Let's begin with a lysine. It sits on a helix of our target, a bacterial ABM domain-containing protein, and both chains of our antibody Fv reach toward it with acidic side chains. Every structure and outcome we'll discuss comes from computation rather than measurement.

Here is the target: MTKFALYVPLEAKPGKEKDVAAFLKSALPLVDAEPGTISWFAIQEGPSSFAIFDTFNDEAGRDAHLNGKVAAALMEKVKTGDLFAKAPQIMKLEIIASKLPK

And here is the starting antibody: VH: EVHLQQSGPELVKPGASVKMSCKTSGYTSTIGVMHWMKQSHGKSLEWIGGIEDYFRDITYNQKFKVRATLTVGRSSSTAYMDLRSLTSEDSAVYYCVREVSNYLTSEFVWGAGTTVTVSS VL: DIVLTQSPGSLTVSLGQRATISCRASESLELFQLYMLHWYQQKPGQSPKLLIYRASNLDFGIPARFNGSGSGTDFALTINPVEADDVATYFCQQDVRYPSTFGGGTKLEIK

Structure prediction before any mutation:
Amino acid sequence: MTKFALYVPLEAKPGKEKDVAAFLKSALPLVDAEPGTISWFAIQEGPSSFAIFDTFNDEAGRDAHLNGKVAAALMEKVKTGDLFAKAPQIMKLEIIASKLPK
Amino acid sequence: EVHLQQSGPELVKPGASVKMSCKTSGYTSTIGVMHWMKQSHGKSLEWIGGIEDYFRDITYNQKFKVRATLTVGRSSSTAYMDLRSLTSEDSAVYYCVREVSNYLTSEFVWGAGTTVTVSS
Amino acid sequence: DIVLTQSPGSLTVSLGQRATISCRASESLELFQLYMLHWYQQKPGQSPKLLIYRASNLDFGIPARFNGSGSGTDFALTINPVEADDVATYFCQQDVRYPSTFGGGTKLEIK
């Protein structure tokens, strides 16, 4: 039963929208190696607005993701100042209803 | 456990170049950044730049970008820094530092440093 | 670049007393609701030794008499009680964004 999530809104700098999209796509192999991450979505919300939304069955899976390679890669990209217009925030969420594939 | 082994001291003339190395030993299954730092005698530290493990992106401090080149050996665990057009202001200890940071923790492993002396 | 201003530049205390070192940043050091400020101890001829990461977390093996505090732009390292082994220079570092920058250092001495 999926009970926990993360939401990470990401705003691209002007002219960096394709680079943000490419970075997010390139992170997928790192996510595929995480058994505790049940779903992971890289989302485009508008021309320069992106987000990551991912789900977990328990806090241990969420903590493993936050201690993992995707989180490390994102943190490094933020420090470079190359991609994002502002420092992103990580929102820890509790899922109150869900529908998942069988 | 990760250890960093830096190359030995360098005595060079003004205008020369120096290439120093930093060899990583020990296990790492994480994504990290290899940083280089400069410390002149009795002074604080300055960040020169870093290379990220997975994407191999390189970021330089603009103060050093023209004269410094960071590289990593393909099949070895060795990072290099080439510093060119040296002056007496470049006499310092140069450290490599491996950082592994994620949302939960930050870890930094420092090398012992390479002393560079630029004789006038 | 983010400027870190340490104060005082040097500090003399008696054994067993409290030492407090300030680090002030020119802008917020917050990243992902974490404060990316670290404290190091450096003795002559040695590499810097990490004491505190992310404002308030003790690194492995560091005695509890070292304490980090602060948020936003204002941070402090407290050593209580000060012991003879604590004679060193202390630096703060930010790595919220590149270039990573360091404070000017604080030399701790014992009377």

Antibody residues carry H: or L: for the heavy or light chain, and target residues have no prefix. Numbering runs sequentially along each chain, which makes our lysine Lys79. Each candidate is built on, and compared with, the best design so far, the incumbent.

## Candidate 1

In the L:Y98F variant, predicted recognition of the target is poorer. L:Tyr98, in CDR-L3, rests against Glu76, Lys79 and Thr80 and hydrogen-bonds to Glu76. Phenylalanine keeps the Lys79 and Thr80 contacts, including a backbone hydrogen bond to Lys79, but lets go of Glu76. That points to the missing hydroxyl.

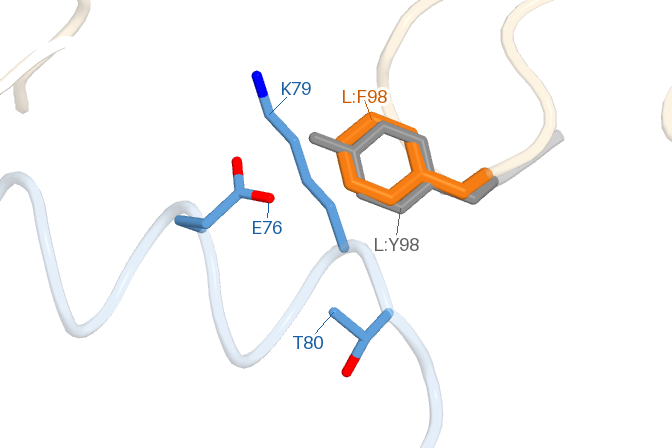
Here is L:Y98F beside Glu76, Lys79 and Thr80, with the old side chain gray, the new one orange and target residues blue. Only one of the repeated predictions is pictured each time, with dashes for its possible hydrogen bonds; only those that persist from model to model count as bonds in the text.

## Candidate 2

Against the target, H:S29D makes for a better predicted binder. In CDR-H1, serine meets Lys69 through a backbone hydrogen bond. Aspartate forms a salt bridge with that lysine instead, and elsewhere H:Asn102 gains contact with Leu66. Charge pairing is the likely benefit, and we carry this substitution forward.

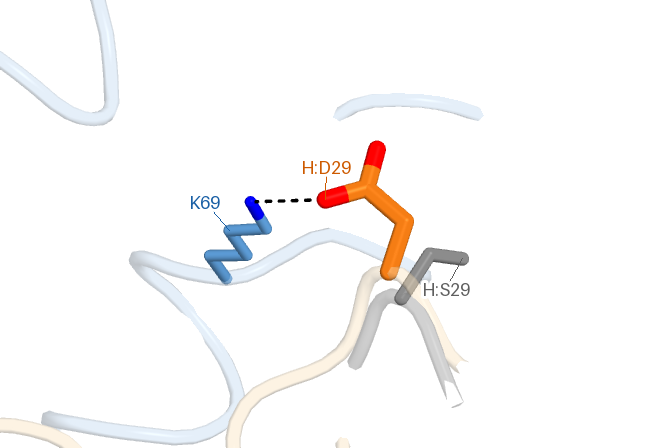
H:S29D is shown with Lys69.

## Candidate 3

Modelled binding under L:D95Y is impaired. L:Asp95, in CDR-L3, forms a salt bridge with Lys79, whereas tyrosine only grazes it. A neutral ring seems a poor replacement for a carboxylate beside this positive charge, so the aspartate stays.

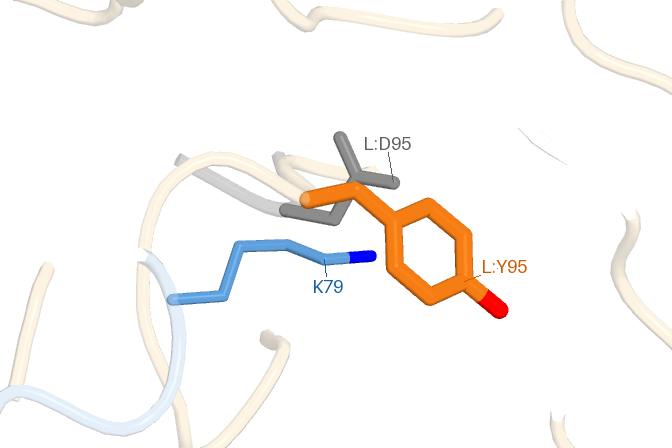
L:D95Y appears beside Lys79.

## Candidate 4

The H:Y54K/H:S101P pair sharply reduces predicted affinity. H:Tyr54, in CDR-H2, lies against Leu30, while lysine finds no lasting partner. In CDR-H3, proline leans on Ala72, which serine only brushed. Meanwhile H:Phe55 leaves Phe23 and Ser26, and H:Asn102 leaves Leu66. Lost hydrophobic contact or a stiffened loop could be responsible, and we keep neither change.

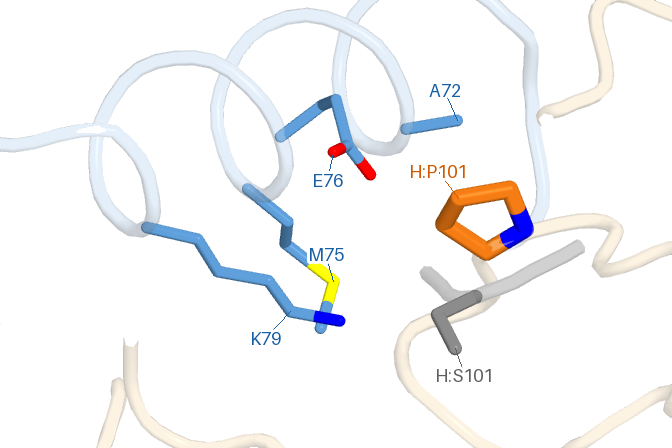
H:S101P is shown with Ala72, Met75, Glu76 and Lys79.

## Candidate 5

In the H:T105K/L:F32G variant, computed recognition is better. That may surprise you, because L:Phe32 in CDR-L1 covers a hydrophobic patch of Leu74, Met75, Val78, Pro88 and Ile90, and glycine merely skims the target's loop from Ala87 to Gln89.

But look at the neighbours: L:Leu31 now reaches Met75, and L:Gln33 hydrogen-bonds to the Ile90 backbone. Perhaps glycine lets CDR-L1 settle differently. In CDR-H3, H:Lys105 hardly meets Asn67, just like the threonine before it. We can't divide the credit, and both substitutions join the incumbent.

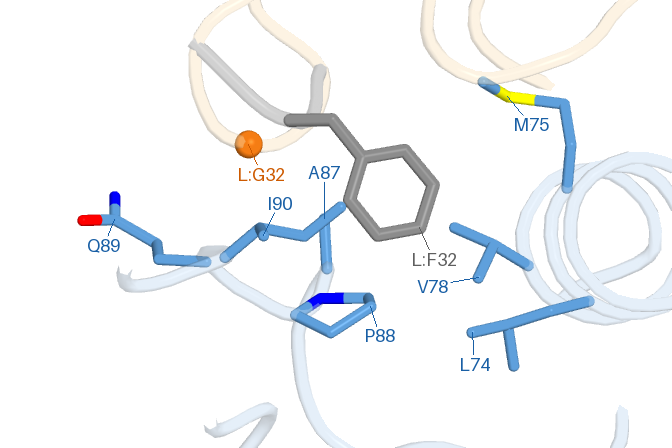
L:F32G appears with Leu74, Met75, Val78 and Ala87 through Ile90.

## Candidate 6

H:L104I makes for a better binder in the prediction. This CDR-H3 leucine touches Asp63, Leu66 and Asn67. Isoleucine keeps Leu66 and Asn67 but leaves Asp63, and L:Leu31 slips off Met75. Branching nearer the backbone might suit the loop, but the contacts don't explain the gain. We carry the isoleucine forward.

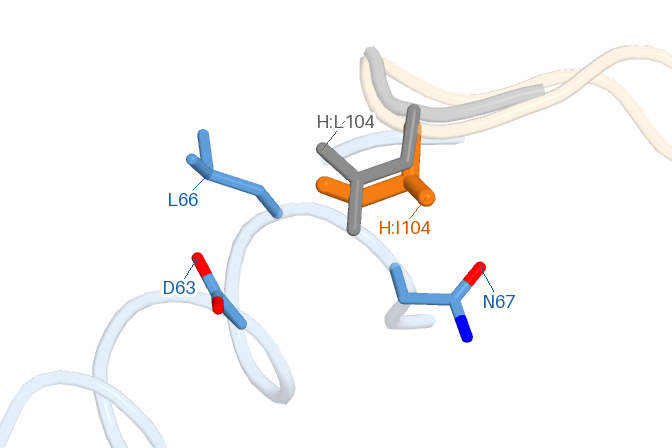
H:L104I is shown with Asp63, Leu66 and Asn67.

## Candidate 7

Binding under H:S101R is predicted to be severely impaired. Where the CDR-H3 serine made only glancing contact, arginine presses against Ala72, Met75, Glu76 and Lys79 and forms a salt bridge with Glu76. However, it also brings positive charge near Lys79, and H:Tyr103 loses Ala71 and Met75. Crowding and repulsion probably outweigh the new bridge, and serine stays.

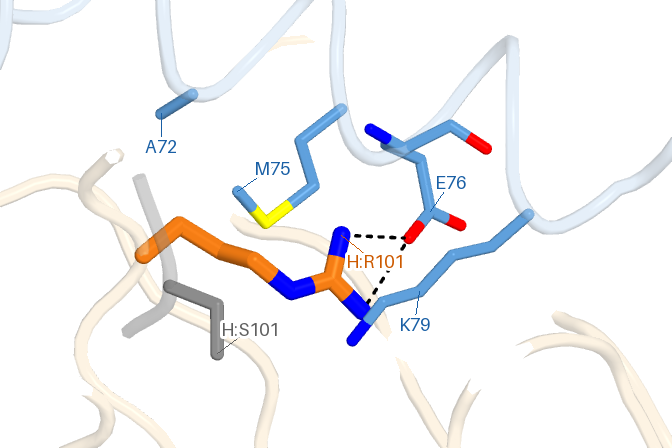
H:S101R appears among Ala72, Met75, Glu76 and Lys79.

## Candidate 8

The L:Y98H substitution is roughly neutral for predicted affinity. Histidine gives up tyrosine's close packing with Glu76 but still hydrogen-bonds to it, and keeps the Lys79 and Thr80 contacts. Remember that phenylalanine lost that bond and fared worse, so the polar link appears to be what counts. The incumbent keeps its tyrosine.

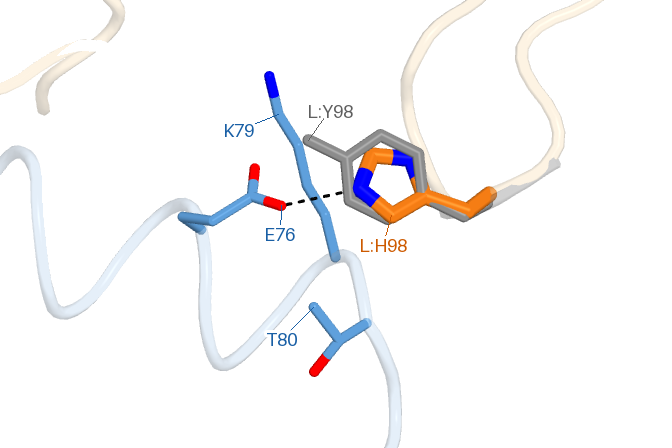
L:Y98H is shown with Glu76, Lys79 and Thr80.

## Candidate 9

In the H:E99P/H:Y103P variant, modelled recognition is far poorer. Both positions lie in CDR-H3. Replacing H:Glu99 removes an awkward approach to Glu76, but also a salt bridge with Lys79. H:Tyr103 nestles against Leu66, Ala71, Leu74, Met75 and Ile90, with a backbone hydrogen bond to Leu66. Proline, which has no backbone NH, keeps none of this.

CDR-H2 picks up contacts, but CDR-H1 loses Leu30 and Lys69, suggesting a disturbance well beyond the prolines. We keep neither.

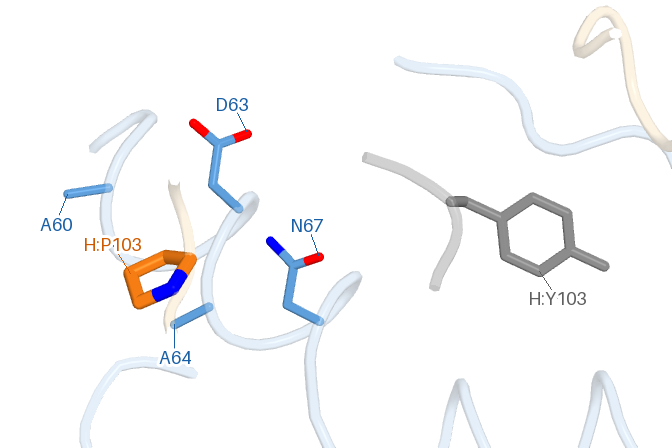
H:Y103P appears near Asp63, Ala64 and Asn67, with the old binder laid onto the new pose.

## Candidate 10

Against the target, L:V96A/L:R97T makes for an essentially unchanged predicted binder. These CDR-L3 positions only brush Lys79, before and after, which may explain their tolerance. L:Tyr98 loses its backbone hydrogen bond to Lys79 with no evident net cost. The incumbent stands.

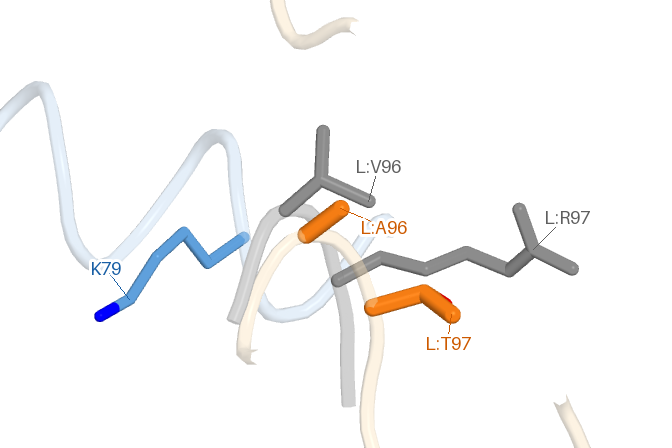
L:V96A/L:R97T is shown with Lys79.

## Candidate 11

Computed binding under L:L31D/L:D95N is greatly impaired. L:Leu31 sits against Val78 and L:Asp95 pairs with Lys79, but neither replacement holds on to the target, and the antibody shifts its pose. We have put a charge beside a hydrophobic residue and removed one beside a lysine. Either could hurt, and both are dropped.

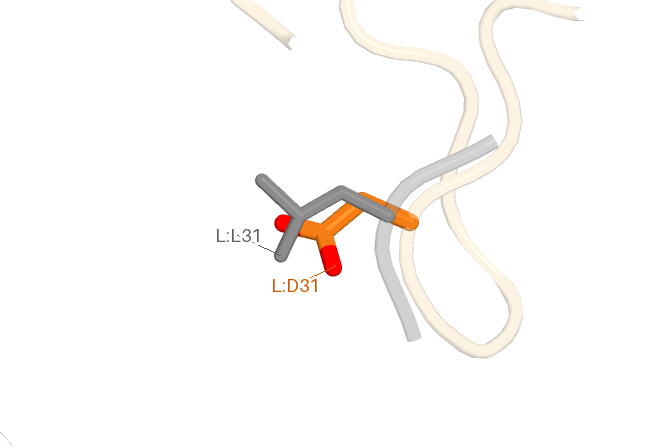
L:L31D is shown with the old binder laid onto the new pose and no target residue close enough to draw.

## Candidate 12

The H:N102S/H:Y103I pair greatly reduces expected affinity. H:Asn102 hydrogen-bonds to both the side chain and backbone of Asn67, and touches Leu66, Ala71 and Ala72. Serine holds only Asn67, without the bond to its backbone. Isoleucine preserves tyrosine's backbone bond to Leu66 but misses Ala71 and Leu74. Although H:Phe55 gains Lys77, the thinner CDR-H3 contact probably dominates, and the incumbent stays.

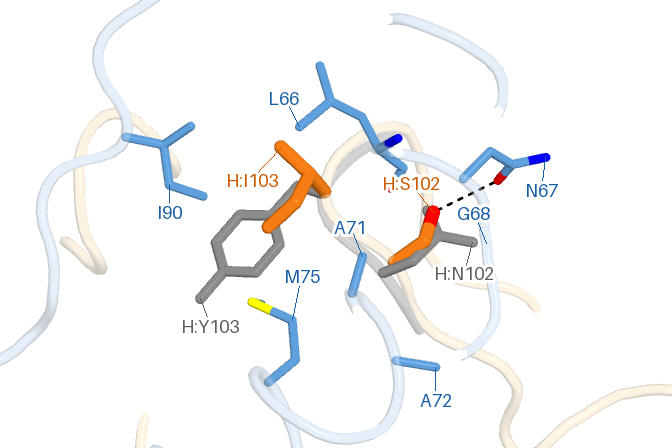
H:N102S/H:Y103I appears with Leu66, Asn67, Ala71, Ala72, Met75 and Ile90.

## Candidate 13

In the H:F55E/L:Y98T variant, predicted recognition is poorer. In CDR-H2, glutamate trades phenylalanine's Ser26 contact for a salt bridge with Lys77. H:Glu52 also turns to Lys77, leaving Glu76, and H:Tyr54 gains Phe23 and Ser26. In CDR-L3, though, threonine loses the Glu76 hydrogen bond and scarcely reaches Lys79 or Thr80. That loss fits our earlier reading, although it isn't isolated here. Neither change is kept.

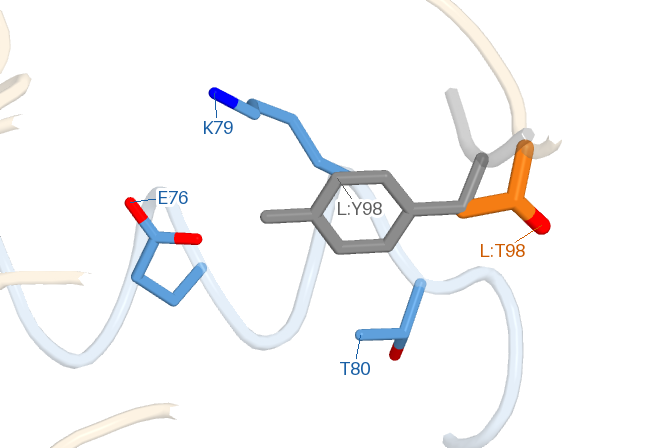
L:Y98T is shown with Glu76, Lys79 and Thr80.

## Candidate 14

H:D29E/H:Y103V makes for a worse modelled binder. Glutamate maintains the salt bridge with Lys69, and valine maintains the backbone bond to Leu66. But valine touches only Leu66 and Ile90, giving up Ala71, Leu74 and Met75. I suspect that smaller footprint, though the longer acid may contribute. The incumbent holds.

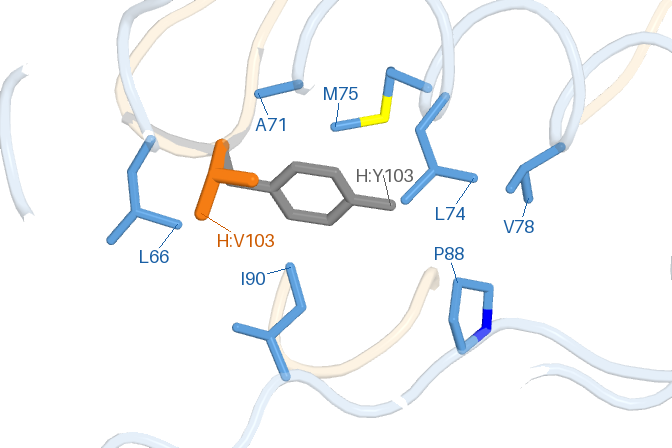
H:Y103V appears with Leu66, Ala71, Leu74, Met75 and Ile90.

## Candidate 15

Predicted binding under H:D29A is impaired. Alanine can't form aspartate's salt bridge and makes only faint contact with Lys69. Serine and alanine both trail aspartate, which supports a role for the negative charge, and aspartate stays.

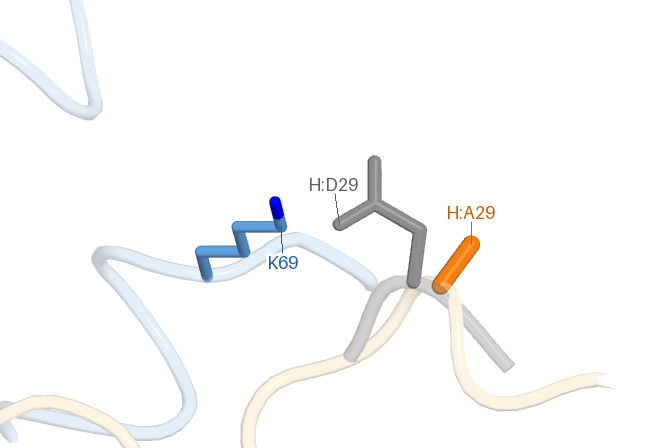
H:D29A is shown with Lys69.

## What the target asks for

Our best design is therefore candidate 6, carrying H:S29D/H:L104I/H:T105K/L:F32G. It is predicted to bind far better than the starting antibody, with a confidently modelled interface.

Here is its sequence: VH: EVHLQQSGPELVKPGASVKMSCKTSGYTDTIGVMHWMKQSHGKSLEWIGGIEDYFRDITYNQKFKVRATLTVGRSSSTAYMDLRSLTSEDSAVYYCVREVSNYIKSEFVWGAGTTVTVSS VL: DIVLTQSPGSLTVSLGQRATISCRASESLELGQLYMLHWYQQKPGQSPKLLIYRASNLDFGIPARFNGSGSGTDFALTINPVEADDVATYFCQQDVRYPSTFGGGTKLEIK

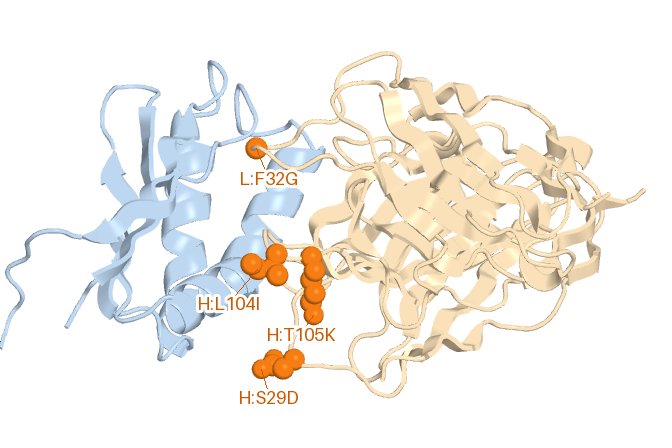
The whole final complex shows the target in pale blue, the binder in pale orange and the side chains that differ from the start as orange spheres.

So what do the predictions favor? First, they favor acids facing the target's lysines, most clearly H:Asp29 at Lys69 and L:Asp95 at Lys79. H:Glu99 also pairs with Lys79, and the untested H:Asp57 with Lys77.

Second, they favor a CDR-H3 that fits closely along the helices: a small H:Ser101, H:Asn102 hydrogen-bonding to Asn67, a large aromatic H:Tyr103 across the hydrophobic patch, and a branched H:Ile104. The evidence for the asparagine and tyrosine comes only from paired substitutions.

Third, on the light chain, they favor a ring that can hydrogen-bond to Glu76, as L:Tyr98 or L:His98 does, and probably a hydrophobic L:Leu31 against Val78. L:Gly32 and H:Lys105 are supported only together.

The predictions discourage stripping away the tested acids or shrinking H:Tyr103, and both candidates with CDR-H3 prolines fare badly. They also warn against forcing a bulky positive side chain in beside Lys79, even when it earns a salt bridge with Glu76.